The target is a DipZ thioredoxin-like C-terminal domain-containing protein from Corynebacterium, possibly just one domain of it: MRRFSLEGRWRLAEQSITPVDKPGVVHLNYTAARVQLVASGRGTVTVTHPDGKREVHHVSSDGTLDLVRASKSRSEVIDIEVSKGLTIYSLTFG

The starting design is an 84-residue minibinder: MNKNNGEEAFLKAFRKLEKILKENKGKLSINELIELVQEKEEEVYKEGGKKYVRIFRKALFEEFKKEGLIELARIFSIFFGFSD

Co-folded model of the target and the binder:
Amino acid sequence: MRRFSLEGRWRLAEQSITPVDKPGVVHLNYTAARVQLVASGRGTVTVTHPDGKREVHHVSSDGTLDLVRASKSRSEVIDIEVSKGLTIYSLTFG
Amino acid sequence: MNKNNGEEAFLKAFRKLEKILKENKGKLSINELIELVQEKEEEVYKEGGKKYVRIFRKALFEEFKKEGLIELARIFSIFFGFSD
Repeated sequence: MRRFSLEGRWRLAEQSITPVDKPGVVHLNYTAARVQLVASGRGTVTVTHPDGKREVHHVSSDGTLDLVRASKSRSEVIDIEVSKGLTIYSLTFG
Repeated sequence: MNKNNGEEAFLKAFRKLEKILKENKGKLSINELIELVQEKEEEVYKEGGKKYVRIFRKALFEEFKKEGLIELARIFSIFFGFSD
């Protein structure tokens, strides 16, 4: 089953959340081939994998980020660090 | 899984969660509440599969609104896609 938790201080809006004061972290346990994040604003999203590998995604306009792209579905626990002021609307899984 | 077991698991998990939310909404952190909800969802999934998880999520969204837990409703909409 997909599970998540939030770390940090987040401002809640009707359809989105935004880290305030400092970066926020989504701890995500997922099973899928792709994980996509819908975000708006300017900043970075950093994904940390269980082996310690980090991937930095720069956000400069509204849109969808591919946080995980694999050929087959896999189960993984990742940390998704969202920079201060960057708004996220959803995670989608494929 | 036996469908009667799934319905019983749903009812048991939902009643327990409803009680905890009513008694503790100001006493537990948002992350503690998120974890509790997800624990109960997993219990429902194990006995009732996707069918009863969908029923559980729909009932849960209505319970969040009823108890004034709008923040939880918003968070789970973002990460669970309550429209499913």

The site combines the target's N-terminal stretch, M1 to L6, with residues L12 to I17 and nearby strand positions such as V26, Y89 and L91. The binder meets it mainly with helix 2, helix 4 and the loop that follows. All structures and binding effects here are computed rather than measured, and may be mistaken. Each round makes replacements in the incumbent, the best design so far, and is judged against it.

Round 1: what does Y45L do in the binder's helix 2?

Prediction: Affinity is about the same in the model, and the starting design stays. Leucine rests against the target's M1 as tyrosine did, so that contact seems not to need a ring. Elsewhere, the binder's E35 loses its salt bridge to target R3.

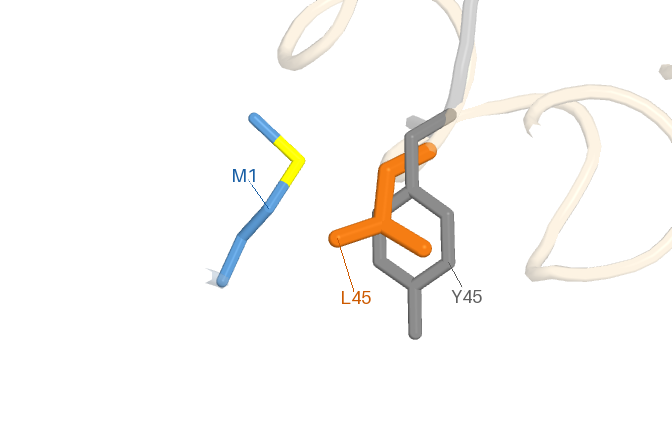
Y45L beside target M1, with the old side chain in gray, the new one in orange and target residues in blue. Dashes in these pictures mark polar contacts in a single prediction; the text goes by what most predictions agree on, which may be fewer bonds.

Round 2: how does I34M, also in helix 2, fare?

Prediction: The variant is less likely to bind, by the model. Isoleucine lies against the target's F4, whereas the methionine design cannot be placed reliably. Methionine is hydrophobic too, but longer and more flexible, which suggests that shape matters here.

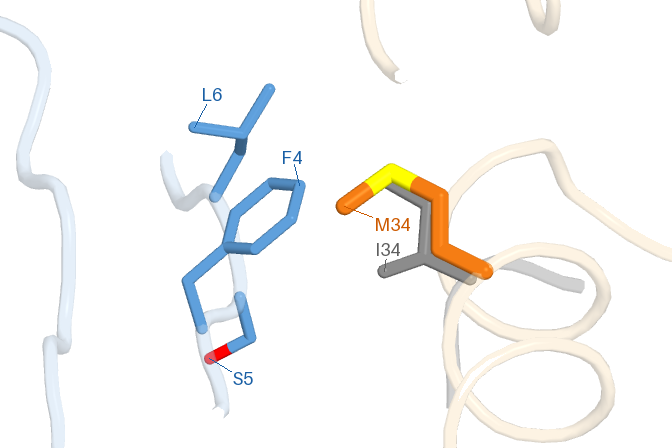
I34M with target F4, S5 and L6.

Round 3: what about I34K?

Prediction: This is expected to be a weaker binder. Its position on the target is uncertain, so there are no new contacts to read. A charged lysine is plausibly a poor substitute for isoleucine beside the nonpolar ring of target F4.

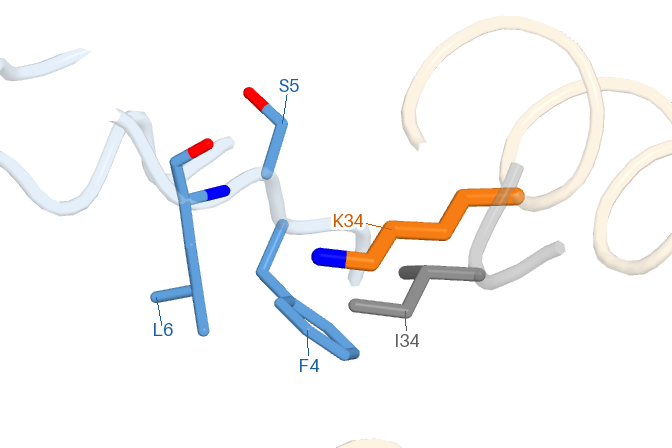
I34K near target F4, S5 and L6.

Round 4: what happens with R74T in helix 4?

Prediction: It outperforms in silico and becomes the incumbent. Arginine leaned on the target's A13 and E14. Threonine hydrogen-bonds to the backbone of both and also touches Q15. A short side chain with a hydroxyl may suit this loop because it can meet the main chain at close range.

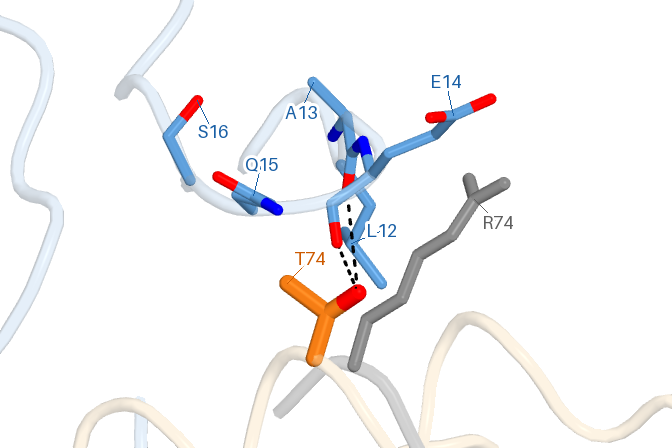
R74T alongside target residues L12 to S16.

Round 5: how does R57M+I78L compare?

Prediction: Predicted affinity is essentially unchanged, so neither replacement is kept. In helix 3, methionine removes a positive charge near the target's R2 but finds no stable partner, while the binder's E41 gains a salt bridge to R2. In helix 4, leucine keeps isoleucine's contacts with target I17, Y89 and S90 and the backbone hydrogen bond to L91, but gives up S16. The binder's F79 also loses touch with I17. The two replacements may offset each other, or both may be neutral.

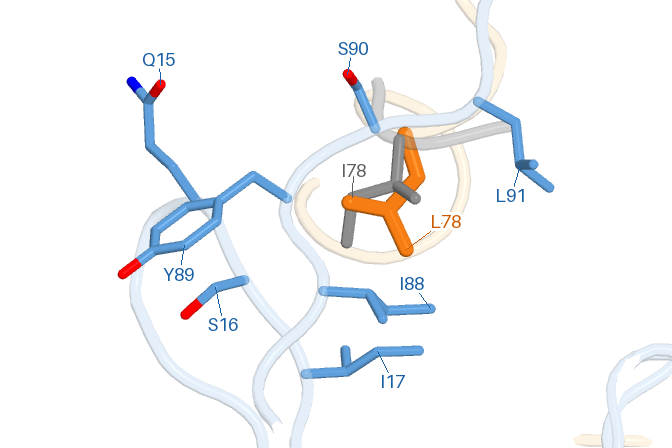
I78L among target Q15 to I17 and I88 to L91.

Round 6: what is the effect of I34Y?

Prediction: Predicted affinity is much lower. The isoleucine contact with target F4 gives way to a complex the model cannot settle on. A bulky aromatic ring probably does not fit the space that isoleucine fills.

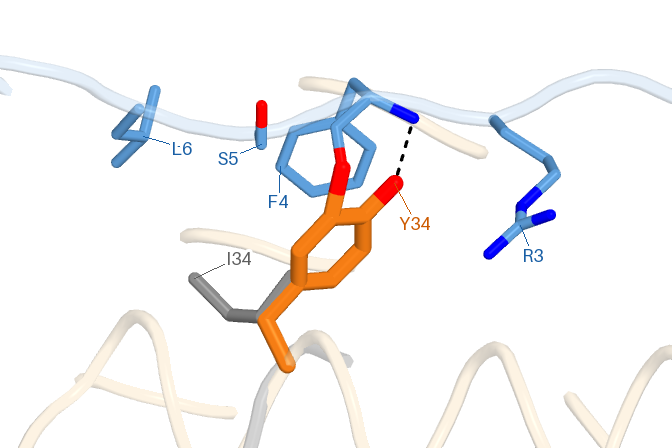
I34Y with target residues R3 to L6.

Round 7: and I34V+Q38D?

Prediction: The pair underperforms in silico. In the incumbent, both helix 2 residues touch target F4, and Q38 also lies along R3 and hydrogen-bonds to the F4 backbone. The variant has no dependable binding geometry. Shortening both side chains may leave F4 poorly covered, though the loss cannot be assigned to either one.

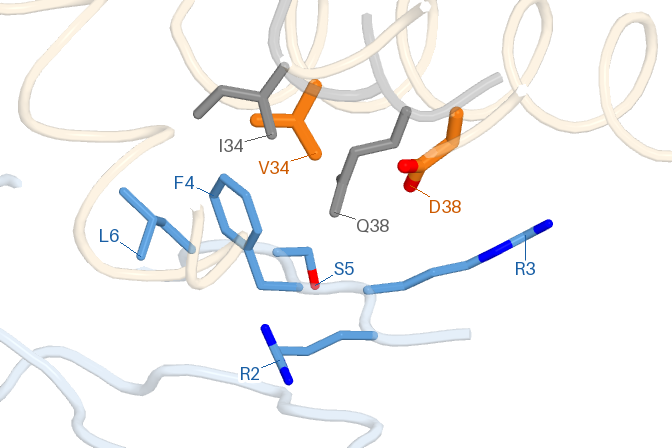
Q38D and I34V near target residues R2 to L6.

Round 8: what does F76D do in helix 4?

Prediction: The design is far less likely to bind, by the model. F76 is among the hydrophobic residues around the target's F4, and with aspartate no convincing complex emerges. A small, charged side chain probably disrupts that cluster, and may unsettle the binder's own fold too.

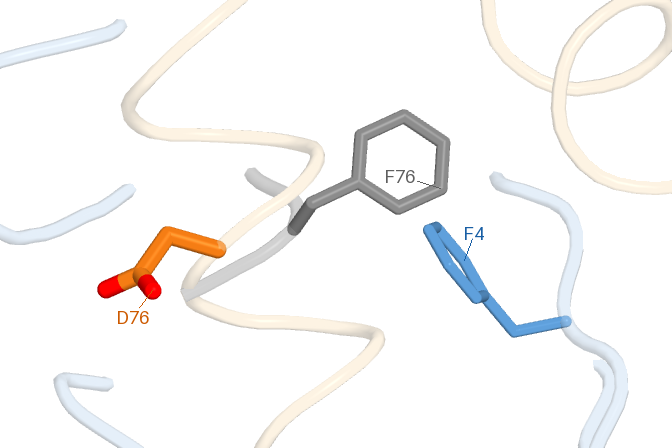
F76D and target F4, with the variant laid onto the earlier design's pose.

Round 9: where does I34P leave the design?

Prediction: A weaker binder is expected. Proline still touches target F4, the binder's I30 reaches L6 and L12, and its D84 pairs with R2, but the salt bridge from E35 to R3 disappears. Proline lacks the backbone NH that a helix uses for hydrogen bonding, so strain in helix 2 could outweigh the added contacts.

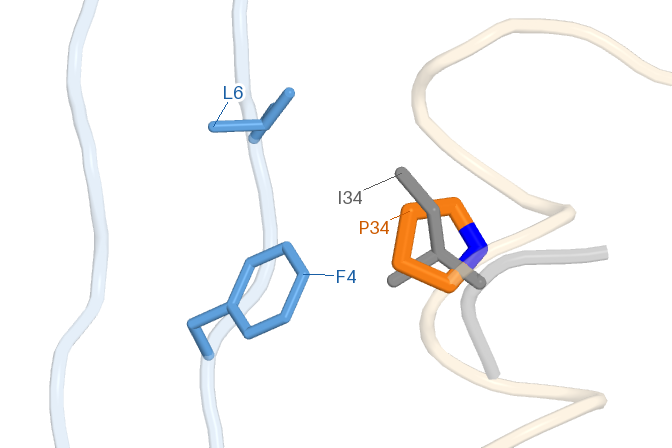
I34P next to target F4 and L6.

Round 10: what comes of Q38H+F79L?

Prediction: Modelled affinity is lower. Histidine preserves glutamine's contacts with target R3 and F4, including the hydrogen bond. In the loop after helix 4, leucine keeps phenylalanine's contacts with F4, L6, V26 and L91, but loses I17 and a backbone hydrogen bond to R2. The binder's D84 gains a salt bridge to R2. The visible losses are at position 79, although this round cannot separate the replacements.

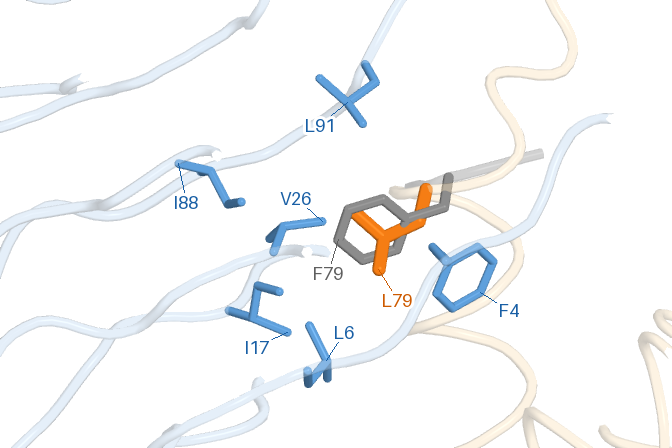
F79L among target F4, L6, I17, V26, I88 and L91.

Round 11: how does the model treat I34W+Y45F?

Prediction: The variant underperforms badly in silico. The original residues touch target F4 and M1 respectively, and the new design has no trustworthy placement. Tryptophan is the likelier cause, since tyrosine at 34 was also very costly and position 45 accepted leucine, but neither replacement is tested alone.

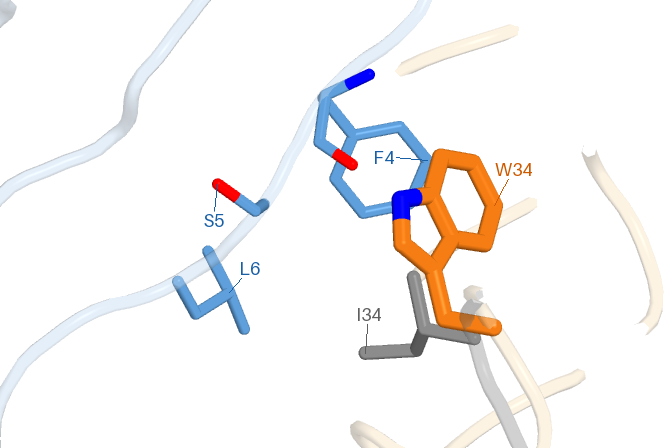
I34W near target F4, S5 and L6, with the variant laid onto the earlier design's pose.

Round 12: what about Q38N?

Prediction: By the model, binding is less likely. Asparagine retains the contact with target R3 and the hydrogen bond to the F4 backbone, but no longer nestles against F4. It is glutamine with one methylene removed, so the lost reach is a reasonable explanation.

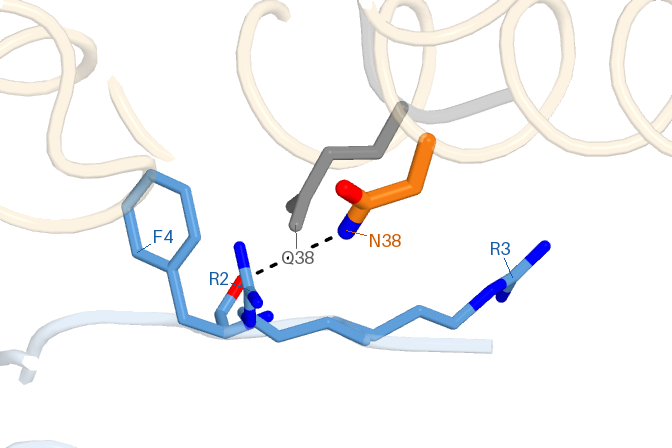
Q38N beside target R2, R3 and F4.

Round 13: what does N31R do in helix 2?

Prediction: It performs about level with the incumbent in silico and is not adopted. N31, which hydrogen-bonded to target L6 in the starting design, only grazes it in the incumbent. Arginine makes a hydrogen bond to the L6 backbone, perhaps offset by the cost of holding a long, flexible side chain still.

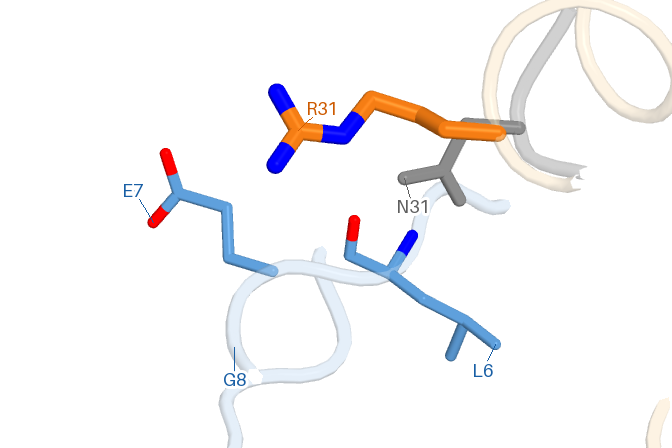
N31R with target L6, E7 and G8.

Round 14: how does E39D, further along that helix, fare?

Prediction: This design is expected to be a stronger binder, and it takes over as incumbent, carrying R74T with it. Glutamate hardly met the target's R3, whereas aspartate forms a salt bridge with it. The charge is the same, so the shorter side chain presumably positions it better. The binder's Q38 also gains a backbone hydrogen bond to R3, while T74 loses its bond to A13.

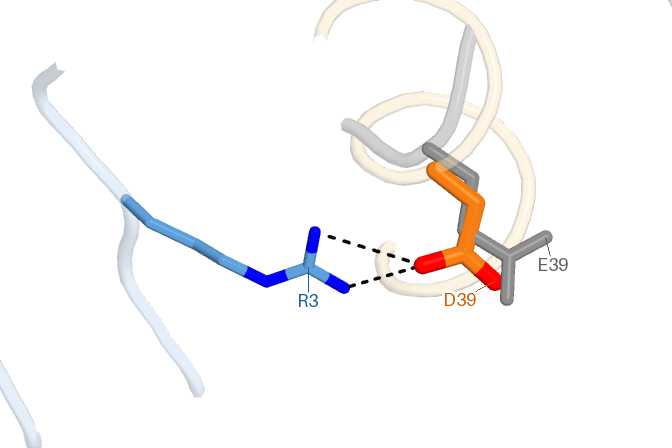
E39D and target R3.

Round 15: what does F79L do on its own?

Prediction: Predicted affinity falls. Leucine again holds target F4, L6, V26 and L91 but misses I17, and the binder's T74 regains its bond to A13 without making up the difference. The larger phenylalanine appears to fill this hydrophobic patch better, and its removal could account for round 10 as well.

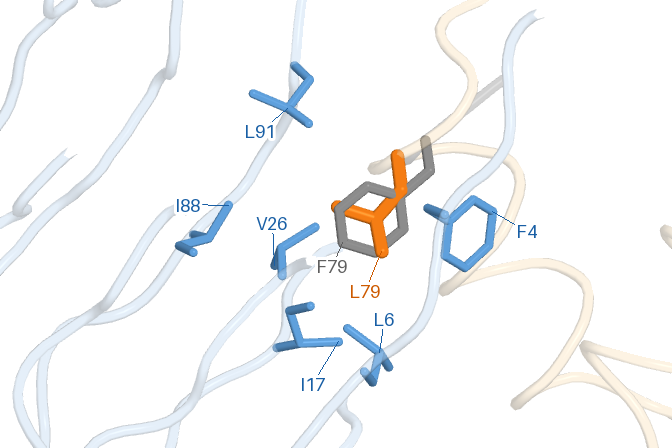
F79L on its own, surrounded by target F4, L6, I17, V26, I88 and L91.

Round 16: what happens with F80D+G81L in the same loop?

Prediction: The design is much more likely to bind, by the model, and becomes the incumbent. Before, F80 made a backbone hydrogen bond to target R2, and G81 only skimmed R2 and L91. Now D80 just brushes F93, while L81 makes the backbone bond to R2 and sits against R2, R3, F4 and F93.

Elsewhere, the binder's F82 meets R2 and E35 gains a backbone hydrogen bond to R3, while E41 leaves M1. K50 replaces R57 as the positive charge near R2. Leucine, supplying a hydrophobic side chain where glycine had none, looks like the main contributor, but the gain belongs to the pair.

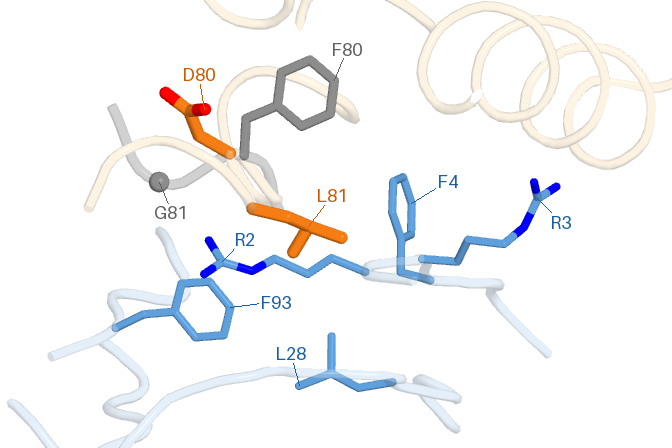
G81L and F80D with target R2, R3, F4, L28 and F93, the old binder laid onto the new pose.

Round 17: how does Q38L compare?

Prediction: Computed affinity holds about steady, and glutamine stays. Leucine covers target R3 and F4 but cannot make glutamine's hydrogen bond to the F4 backbone. The binder's T74 regains its bond to A13, while Y45 loses M1 and L81 loses its bond to R2. Read alongside Q38N, on an earlier incumbent, this suggests that lying against F4 matters more than the hydrogen bond.

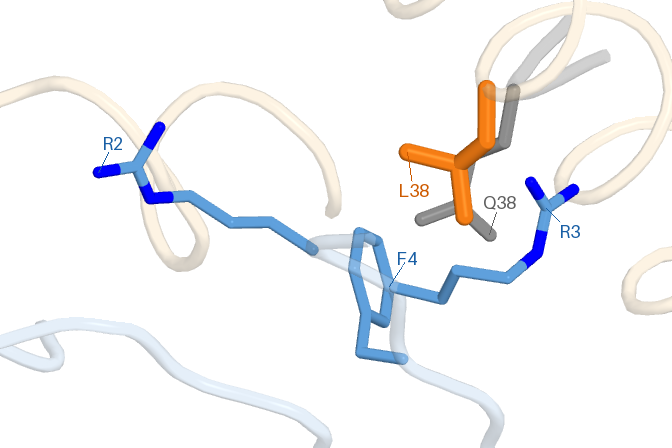
Q38L against target R2, R3 and F4.

Round 18: what is the effect of E42R in helix 2?

Prediction: A far weaker binder is expected. Glutamate touched target M1 and R3 and formed a salt bridge with R3. Arginine trades these for a hydrogen bond to the R2 backbone, and the binder's Y45 loses M1. New contacts from I34 to L6 and T74 to E14 do not compensate. Reversing the charge beside two target arginines probably turns attraction into repulsion.

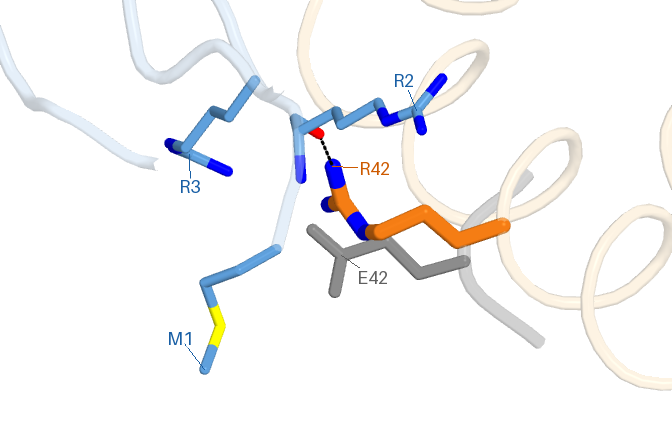
E42R near target M1, R2 and R3.

The best design overall comes from round 16 and carries E39D+R74T+F80D+G81L: MNKNNGEEAFLKAFRKLEKILKENKGKLSINELIELVQDKEEEVYKEGGKKYVRIFRKALFEEFKKEGLIELATIFSIFDLFSD

Its predicted affinity is much higher than that of the starting design, and its interface is modelled with confidence.

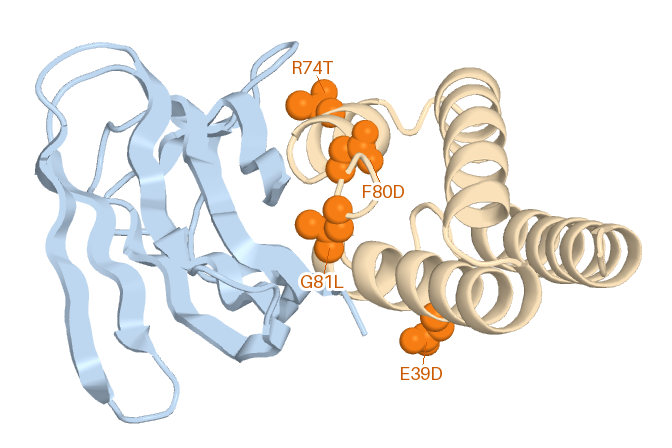
The whole final complex, with the target in pale blue, the binder in pale orange and side chains that differ from the start as orange spheres.

For this target, the predictions favor a close hydrophobic fit around F4, supplied by the binder's I34, I75, F76, F79 and L81. Position 34 prefers isoleucine to every alternative tried, and position 79 prefers phenylalanine, which reaches target I17, to leucine. L81, introduced together with D80, extends the contact to target F93. Position 38 appears to need a side chain that can lie against F4, and glutamine and leucine both serve.

Around that core, the predictions favor acidic residues facing target R3, with aspartate at 39 and glutamate at 42, and a short hydrogen-bonding threonine at 74 against the A13 to Q15 loop. I78 adds a backbone link to target L91, while positions 31 and 45 each tolerate the one replacement tried alone. The costliest choices in the model, and the ones to avoid, are a bulky aromatic at 34, aspartate at 76 and arginine at 42.